The surface this binder covers is a stretch of β-strands and the neighbouring N-terminal loop of uS9, a protein of the bacterial small ribosomal subunit. It mixes aromatic, aliphatic and charged side chains.

Target sequence: MANKYTYNIGKRKTASAQVKLFEGKGEDKINGKKTSEYITRTDLFDVVYSPLKACKAKDEFYFEVEIVGSGISAQADAIRLGLSRNLAEKNEGFKKILKAAGFLTRDARKVERKKPGQKKARKSPSWSKR

Starting binder, a helical miniprotein of 79 residues: GAEMMERWSRLGTLAFRYAGSPDPRVLRFLRRQSREVARAASPADRRELVSHFEQIAEVARSRRYRRNVERLIDVVRAQ

The two are predicted to dock like this:
Amino acid sequence: MANKYTYNIGKRKTASAQVKLFEGKGEDKINGKKTSEYITRTDLFDVVYSPLKACKAKDEFYFEVEIVGSGISAQADAIRLGLSRNLAEKNEGFKKILKAAGFLTRDARKVERKKPGQKKARKSPSWSKR
Amino acid sequence: GAEMMERWSRLGTLAFRYAGSPDPRVLRFLRRQSREVARAASPADRRELVSHFEQIAEVARSRRYRRNVERLIDVVRAQ
């Protein structure tokens, strides 16, 4: 039952996109609207569809996206990341293509969270008499 | 079946969009829907639903949002 779609969340700045990828033919939707109705800027429309175009998989899948936060540009980037993650789960071929295109790269700051080497400067030279 | 797949998908959409609502009627609705879906689901499908809600909680925009999603996780696990 759980295998009729996959889901992944993409995030960019404060924008978060829950992307559900369905197999087969169907209508793509963002927040209940057709993609063309939600995203009117052609450059951002291309951003959203770039993972499907790169994988040549537009006829194999359709998506439903719930998107919140920030401006439309960040939203398009969040959708692209979530869609790319979905496609990468489908097979290694898609994953290789998407990685090469840079569509699986997330913000470097998220990867570099509060690392041990920066475990609160409050204990470095300025705080420590040690 | 297809009906359960649609209910699952709709539940995920509604939770993602509305978990942060201050209206207690929204949380009651989401909990009811989560219970109904979880009761009809296999143990494996319930674990997958929890995983989906955990992803939603990870991108929570507020403490209310996160807390409410965690309450939905608790509902699913209780079934």

All structures and binding outcomes here are computed, and none comes from an experiment. Each candidate makes one substitution in the current lead, the best design so far. Residues belong to the binder unless marked as the target's.

## R61I

Is R61I worth synthesizing if the goal is tighter binding?

No, it is predicted to bind worse than the starting design. A long, charged loop residue becomes branched and hydrophobic, but neither design can be placed reliably on the target, so contacts cannot explain the loss.

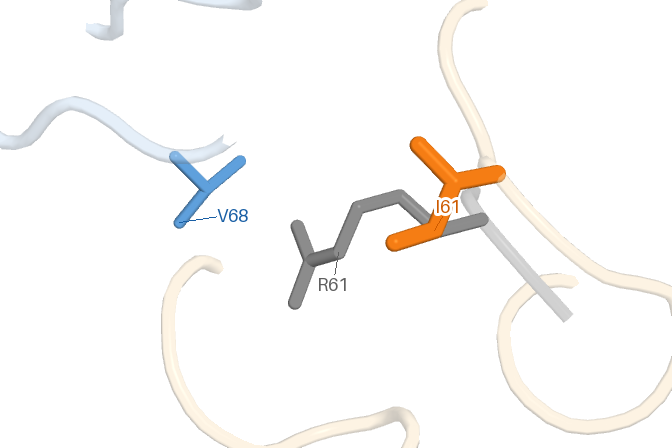
R61I near target V68, with the old side chain in gray, the new one in orange and target residues in blue. Only one of the repeated predictions is pictured each time, with dashes for its possible hydrogen bonds; only those that persist from model to model count as bonds in the text.

## M5E

What should we expect M5E to do to binding strength?

It is predicted to strengthen binding, and this candidate becomes the current lead. The binder now settles into a defined position, with E5 in helix 1 resting against target M1. A polar side chain may suit this spot, though there is no reliable earlier structure for comparison.

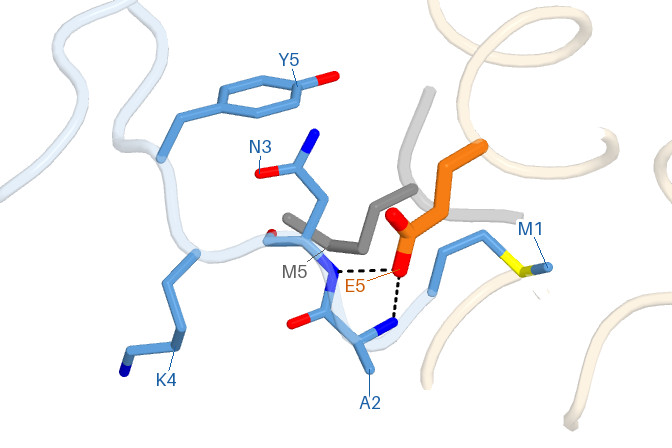
M5E beside target M1, A2, N3, K4 and Y5.

## G12D

Following G12D, how does the binder compare with the current lead?

It is predicted to bind far better, and G12D is carried forward with M5E. Glycine in helix 1 only grazes target Q18. Aspartate hydrogen-bonds to target Y5, lies against target Y7 and makes a backbone hydrogen bond to target Q18.

Nearby, S9 gains contact with target Y5, and T13 switches its hydrogen bond from target Q18 to target K20. R17 loses its packing against target E66 and its bond to the backbone of target I67. The gain plausibly comes from filling a vacant spot with a short hydrogen-bond acceptor.

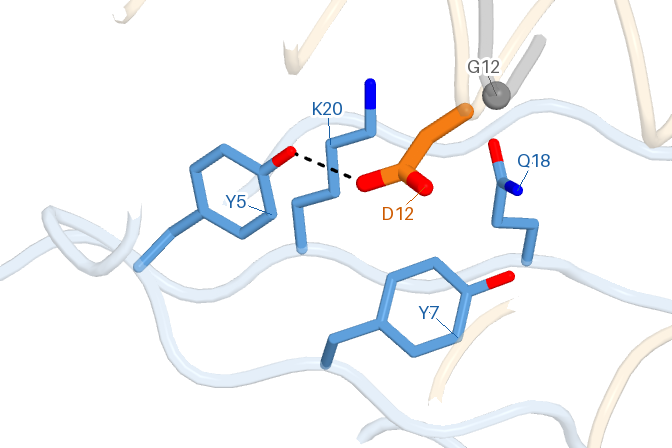
G12D among target Y5, Y7, Q18 and K20.

## R17M

Can R17M be regarded as beneficial for engaging the target?

No, it is predicted to be highly detrimental. Arginine in helix 1 forms a salt bridge with target E66, whereas the methionine candidate has no dependable placement. Methionine is long but uncharged, which suggests that the charge pairing helps anchor the helix.

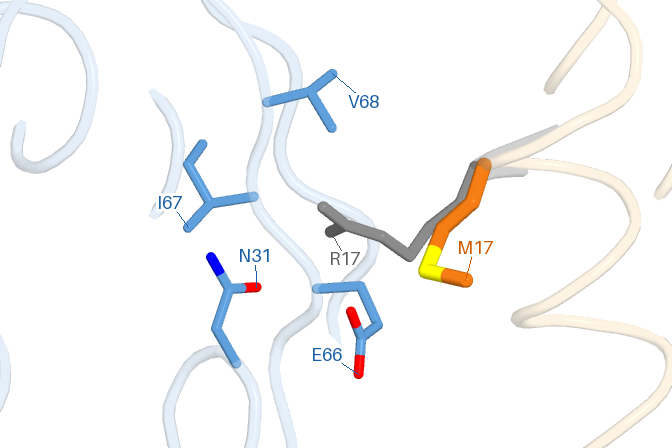
R17M, overlaid on the earlier design's pose, with target N31, E66, I67 and V68.

## Y65M

Would Y65M tighten or loosen the grip on the target?

It is predicted to tighten it, and Y65M joins the current lead. Neither side chain at this helix 4 position keeps contact with the target. The binder shifts and I56 loses its contact with target I9, which does not explain the improvement.

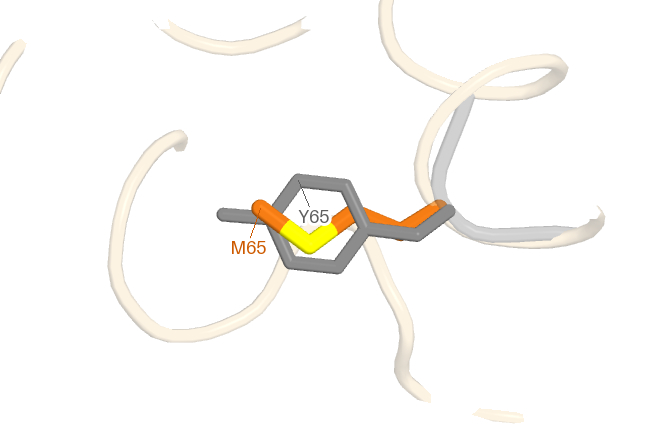
Y65M, with the old binder overlaid on the new pose and no target residue close enough to draw.

## E5D

Would E5D be worth making for tighter binding?

Probably not, as predicted binding is about the same. Glutamate in helix 1 rests against target K4, while the shorter aspartate touches target N3 and hydrogen-bonds to the backbone of target A2 and N3. The binder shifts and D45 stops packing against target M1, so gains and losses may cancel. E5 stays.

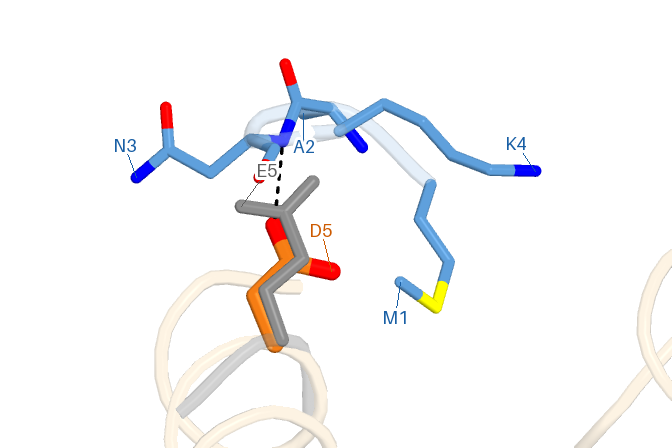
E5D beside target M1, A2, N3 and K4.

## D45L

What, if anything, is D45L expected to do to binding?

It is expected to weaken it greatly. Aspartate in helix 3 touches target M1 and hydrogen-bonds to its backbone, while leucine makes no lasting contact.

The binder moves, breaking the D12 bond to target Y5 and the S9 packing and backbone bond with target Y5 and K20, respectively. New contacts form (W8 with target Y5, D12 with target Q18, R17 with target V68) but apparently do not compensate. A polar hold on the target's N-terminus may help keep the interface aligned.

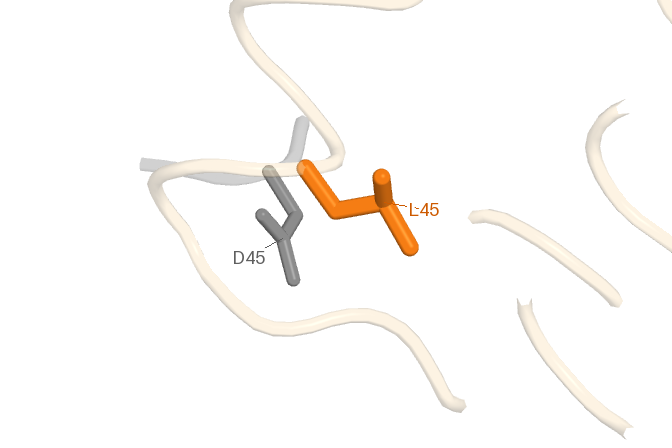
D45L, with the old binder overlaid on the new pose and no target residue near enough to show.

## S9H

With S9H, how does binding compare with that of the current lead?

It is predicted to be comparable, so serine stays. Both helix 1 residues touch target Y5 and make a backbone hydrogen bond to target K20. Histidine trades serine's other bond to target K20 for one to target E64 and reaches target F22, while D45 loses its packing with target M1. The site seems to accept either polar arrangement.

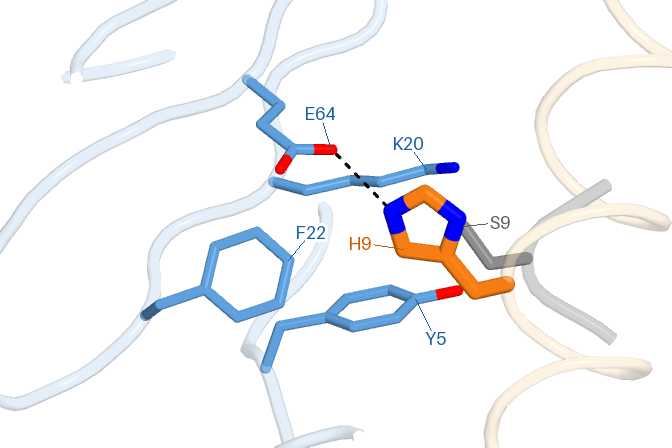
S9H with target Y5, K20, F22 and E64.

## H52M

Does H52M benefit engagement of the target?

No, predicted binding is far worse. Histidine in helix 3 lies against target Y7 and makes a backbone hydrogen bond to it. With methionine, the binder has no well-defined position. Since methionine offers the same backbone groups, the ring's shape or polarity is probably what matters.

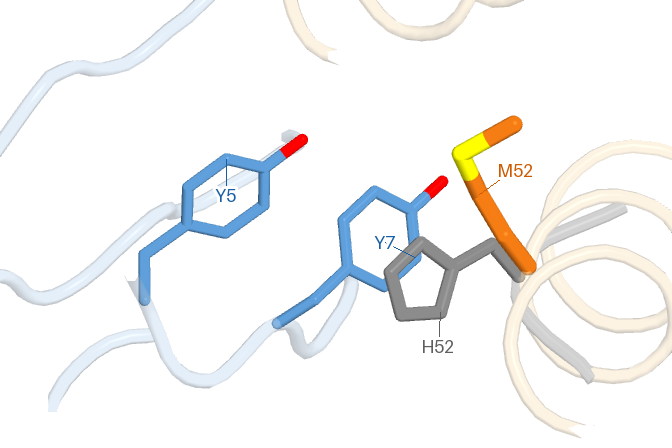
H52M, overlaid on the earlier design's pose, with target Y5 and Y7.

## I73Y

Would I73Y make the grip firmer or looser?

Looser, according to the prediction. Neither residue at this helix 4 position steadily touches the target, so the contacts offer no explanation. The bulkier tyrosine might disturb the binder's own packing.

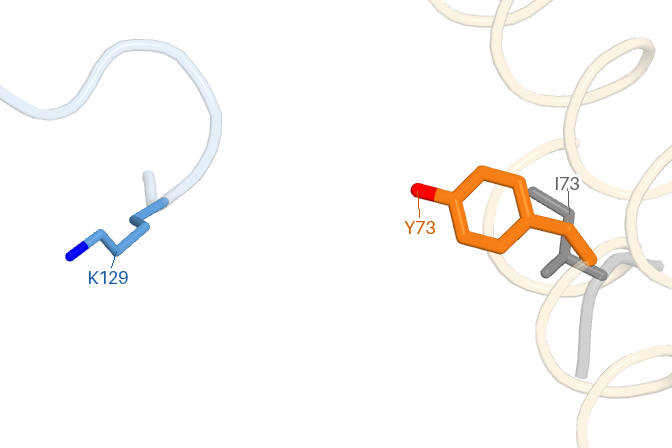
I73Y with target K129.

## E70S

Is E70S worth synthesizing to gain affinity?

Probably not, since computed binding looks unchanged. Neither glutamate nor the small, neutral serine holds on to the target from helix 4. I56 regains contact with target I9 without evident benefit, and E70 stays.

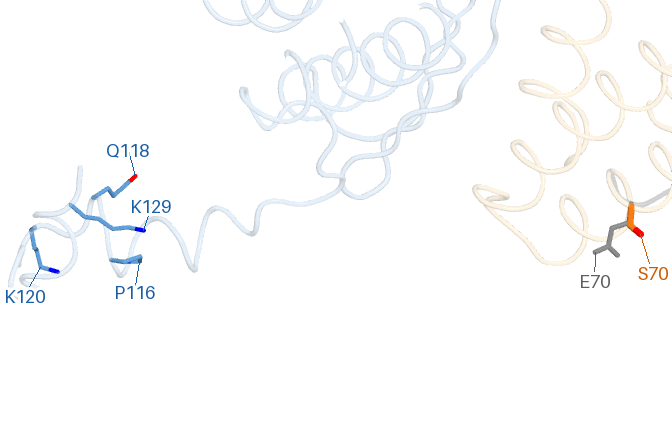
E70S with target P116, Q118, K120 and K129.

## R47F

What effect should R47F have on binding strength?

Probably none, by the prediction, so arginine is kept. This helix 3 position makes no persistent target contact whether charged or aromatic, which may explain its tolerance. I56 again picks up target I9.

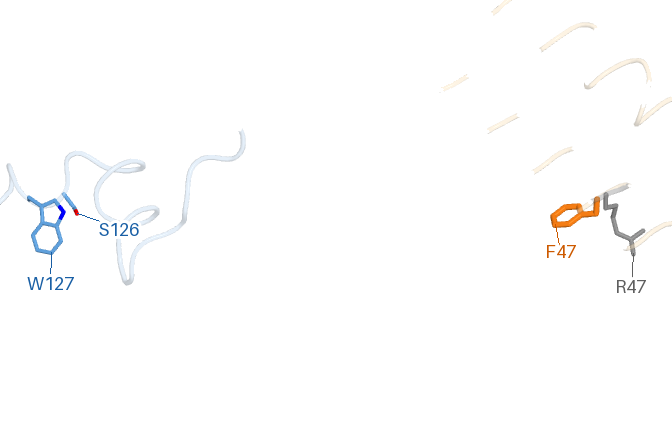
R47F with target S126 and W127.

## D12A

After D12A, how does the candidate stand against the current lead?

It is predicted to bind far worse. Alanine still touches target Y7 but loses the hydrogen bonds to target Y5 and Q18. The binder shifts: its A2 meets target A2, W8 bonds to target Y5, T13 bonds to target Q18, and D45 no longer packs against target M1.

Alanine and glycine both fall well short of aspartate. Because alanine favors helices, the advantage of D12 likely lies in its polar contacts rather than in helix stability.

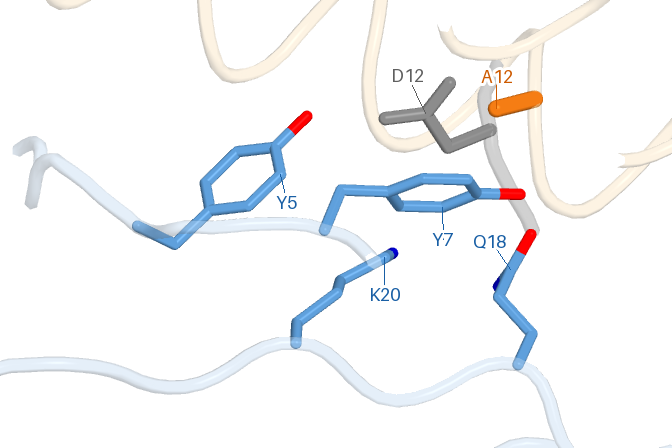
D12A among target Y5, Y7, Q18 and K20.

## E70Q

Can E70Q be counted as helpful for binding?

No, it is predicted to be inconsequential and is not kept. Glutamine removes the charge while preserving the size and, like glutamate, forms no lasting contact with the target.

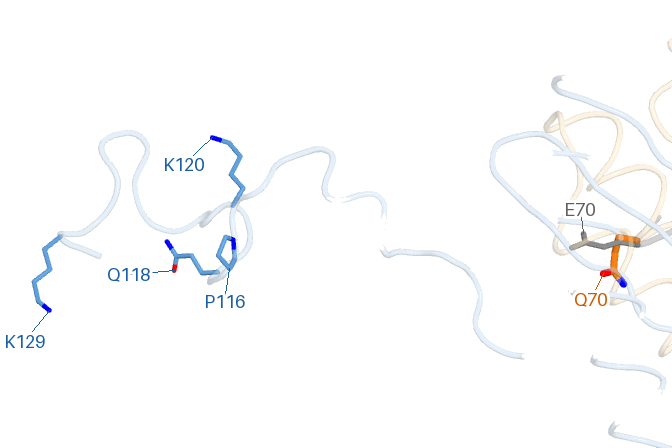
E70Q with target P116, Q118, K120 and K129.

## R63Q

Does R63Q tighten or loosen the hold on the target?

Neither, in the prediction, and arginine stays. Both helix 4 side chains lack a steady target partner. Elsewhere, I56 gains packing with target I9 and D45 loses it with target M1.

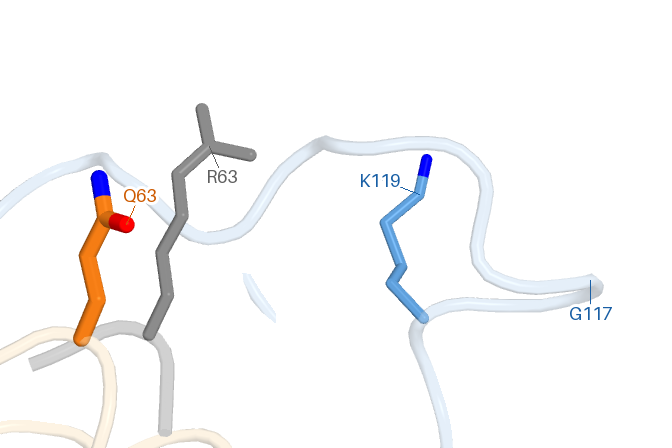
R63Q with target G117 and K119.

## E70M

For tighter binding, is E70M worth making?

Probably not, as modelled binding is about level, and the current lead stands. Hydrophobic methionine finds no stable target contact either, so position 70 appears indifferent to the chemistries tried.

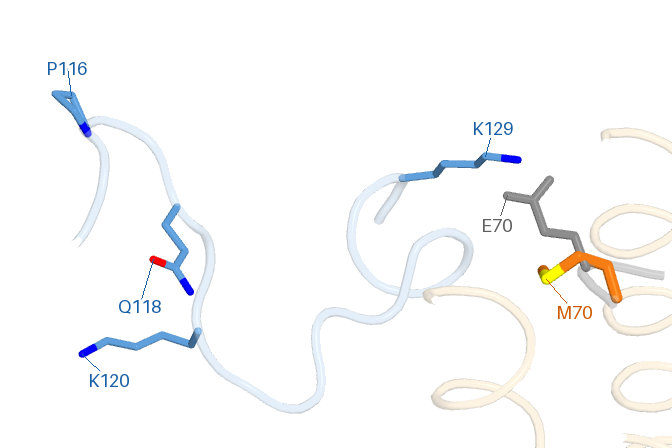
E70M with target P116, Q118, K120 and K129.

## W8Y

What would W8Y be expected to do to affinity?

It is predicted to lower it. Both aromatic residues in helix 1 rest against target M1, so no lost partner explains the result. Tryptophan's larger ring may cover the methionine more fully.

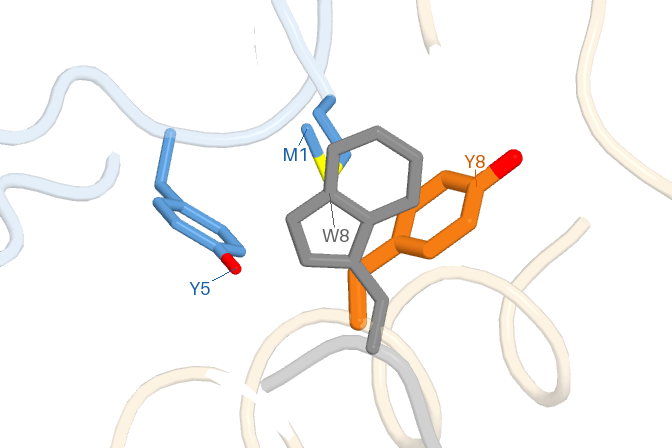
W8Y beside target M1 and Y5.

## T13H

How does the T13H candidate compare with the current lead?

Its predicted binding is far worse. Threonine in helix 1 hydrogen-bonds to target K20 and sits against target E66. Histidine still touches target E66 but redirects the hydrogen bond to it. Losing the lysine partner, or fitting a larger ring into this space, may account for the drop.

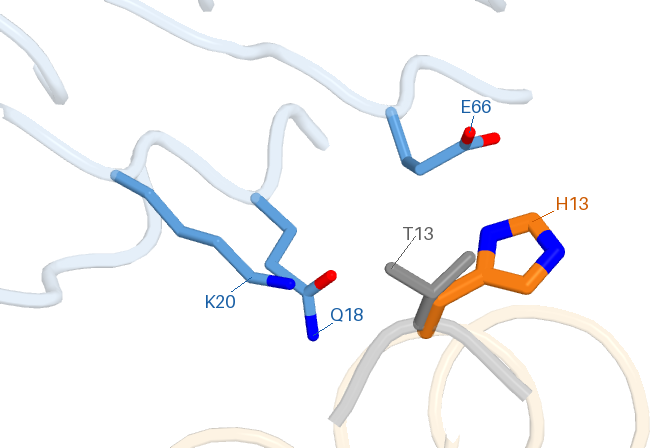
T13H with target Q18, K20 and E66.

## E5R

Is E5R beneficial for engaging the target?

No, it is predicted to make little difference, and glutamate stays. Arginine rests against target K4 as glutamate does, although the binder shifts and D45 loses its packing with target M1. With glutamate, aspartate and arginine performing alike, the earlier gain from M5E is unlikely to depend on negative charge.

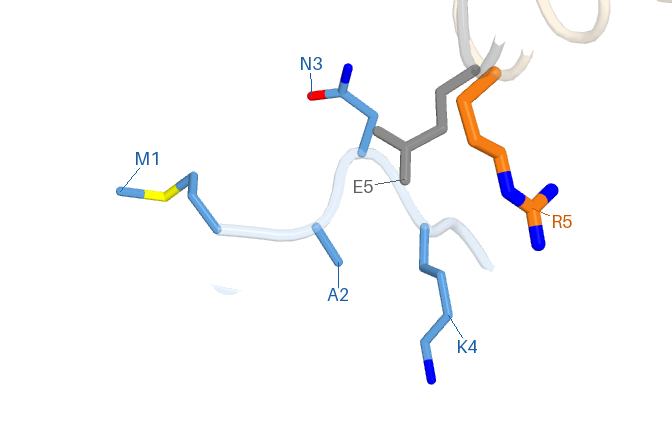
E5R beside target M1, A2, N3 and K4.

## The resulting design

Which design comes out best?

The one carrying M5E, G12D and Y65M, which has a confidently modelled interface and is predicted to bind far better than the start.

Final sequence: GAEMEERWSRLDTLAFRYAGSPDPRVLRFLRRQSREVARAASPADRRELVSHFEQIAEVARSRRMRRNVERLIDVVRAQ

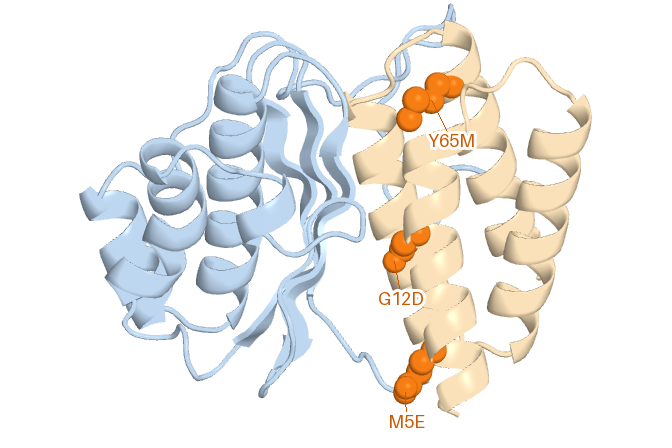
The whole final complex, with the target in pale blue, the binder in pale orange and the side chains from M5E, G12D and Y65M as orange spheres.

## What this target wants

What do the predictions favor in a binder?

They favor an interface carried by helices 1 and 3. On helix 1, that means aspartate at 12 to bond with target Y5, a compact polar threonine at 13 for target K20, and a positive arginine at 17 for target E66. Tryptophan is preferred to tyrosine at 8. Position 5 accepts either charge, and position 9 takes serine or histidine.

On helix 3, they favor aspartate at 45 for the backbone of target M1 and histidine at 52 against target Y7. F16 spreads across target I9, S16, A17, Q18, E66 and V68, while Q55 and V59 also cover target I9, though none of these three is varied. In the final model, loop residue R61 lies against target V68.

Away from the steady contacts, positions 47, 63 and 70 tolerate the substitutions tried, while methionine at 65 and isoleucine at 73 are each preferred to tyrosine. Above all, the predictions argue against putting nonpolar residues in place of D12, R17, D45 or H52, or a bulky histidine in place of T13.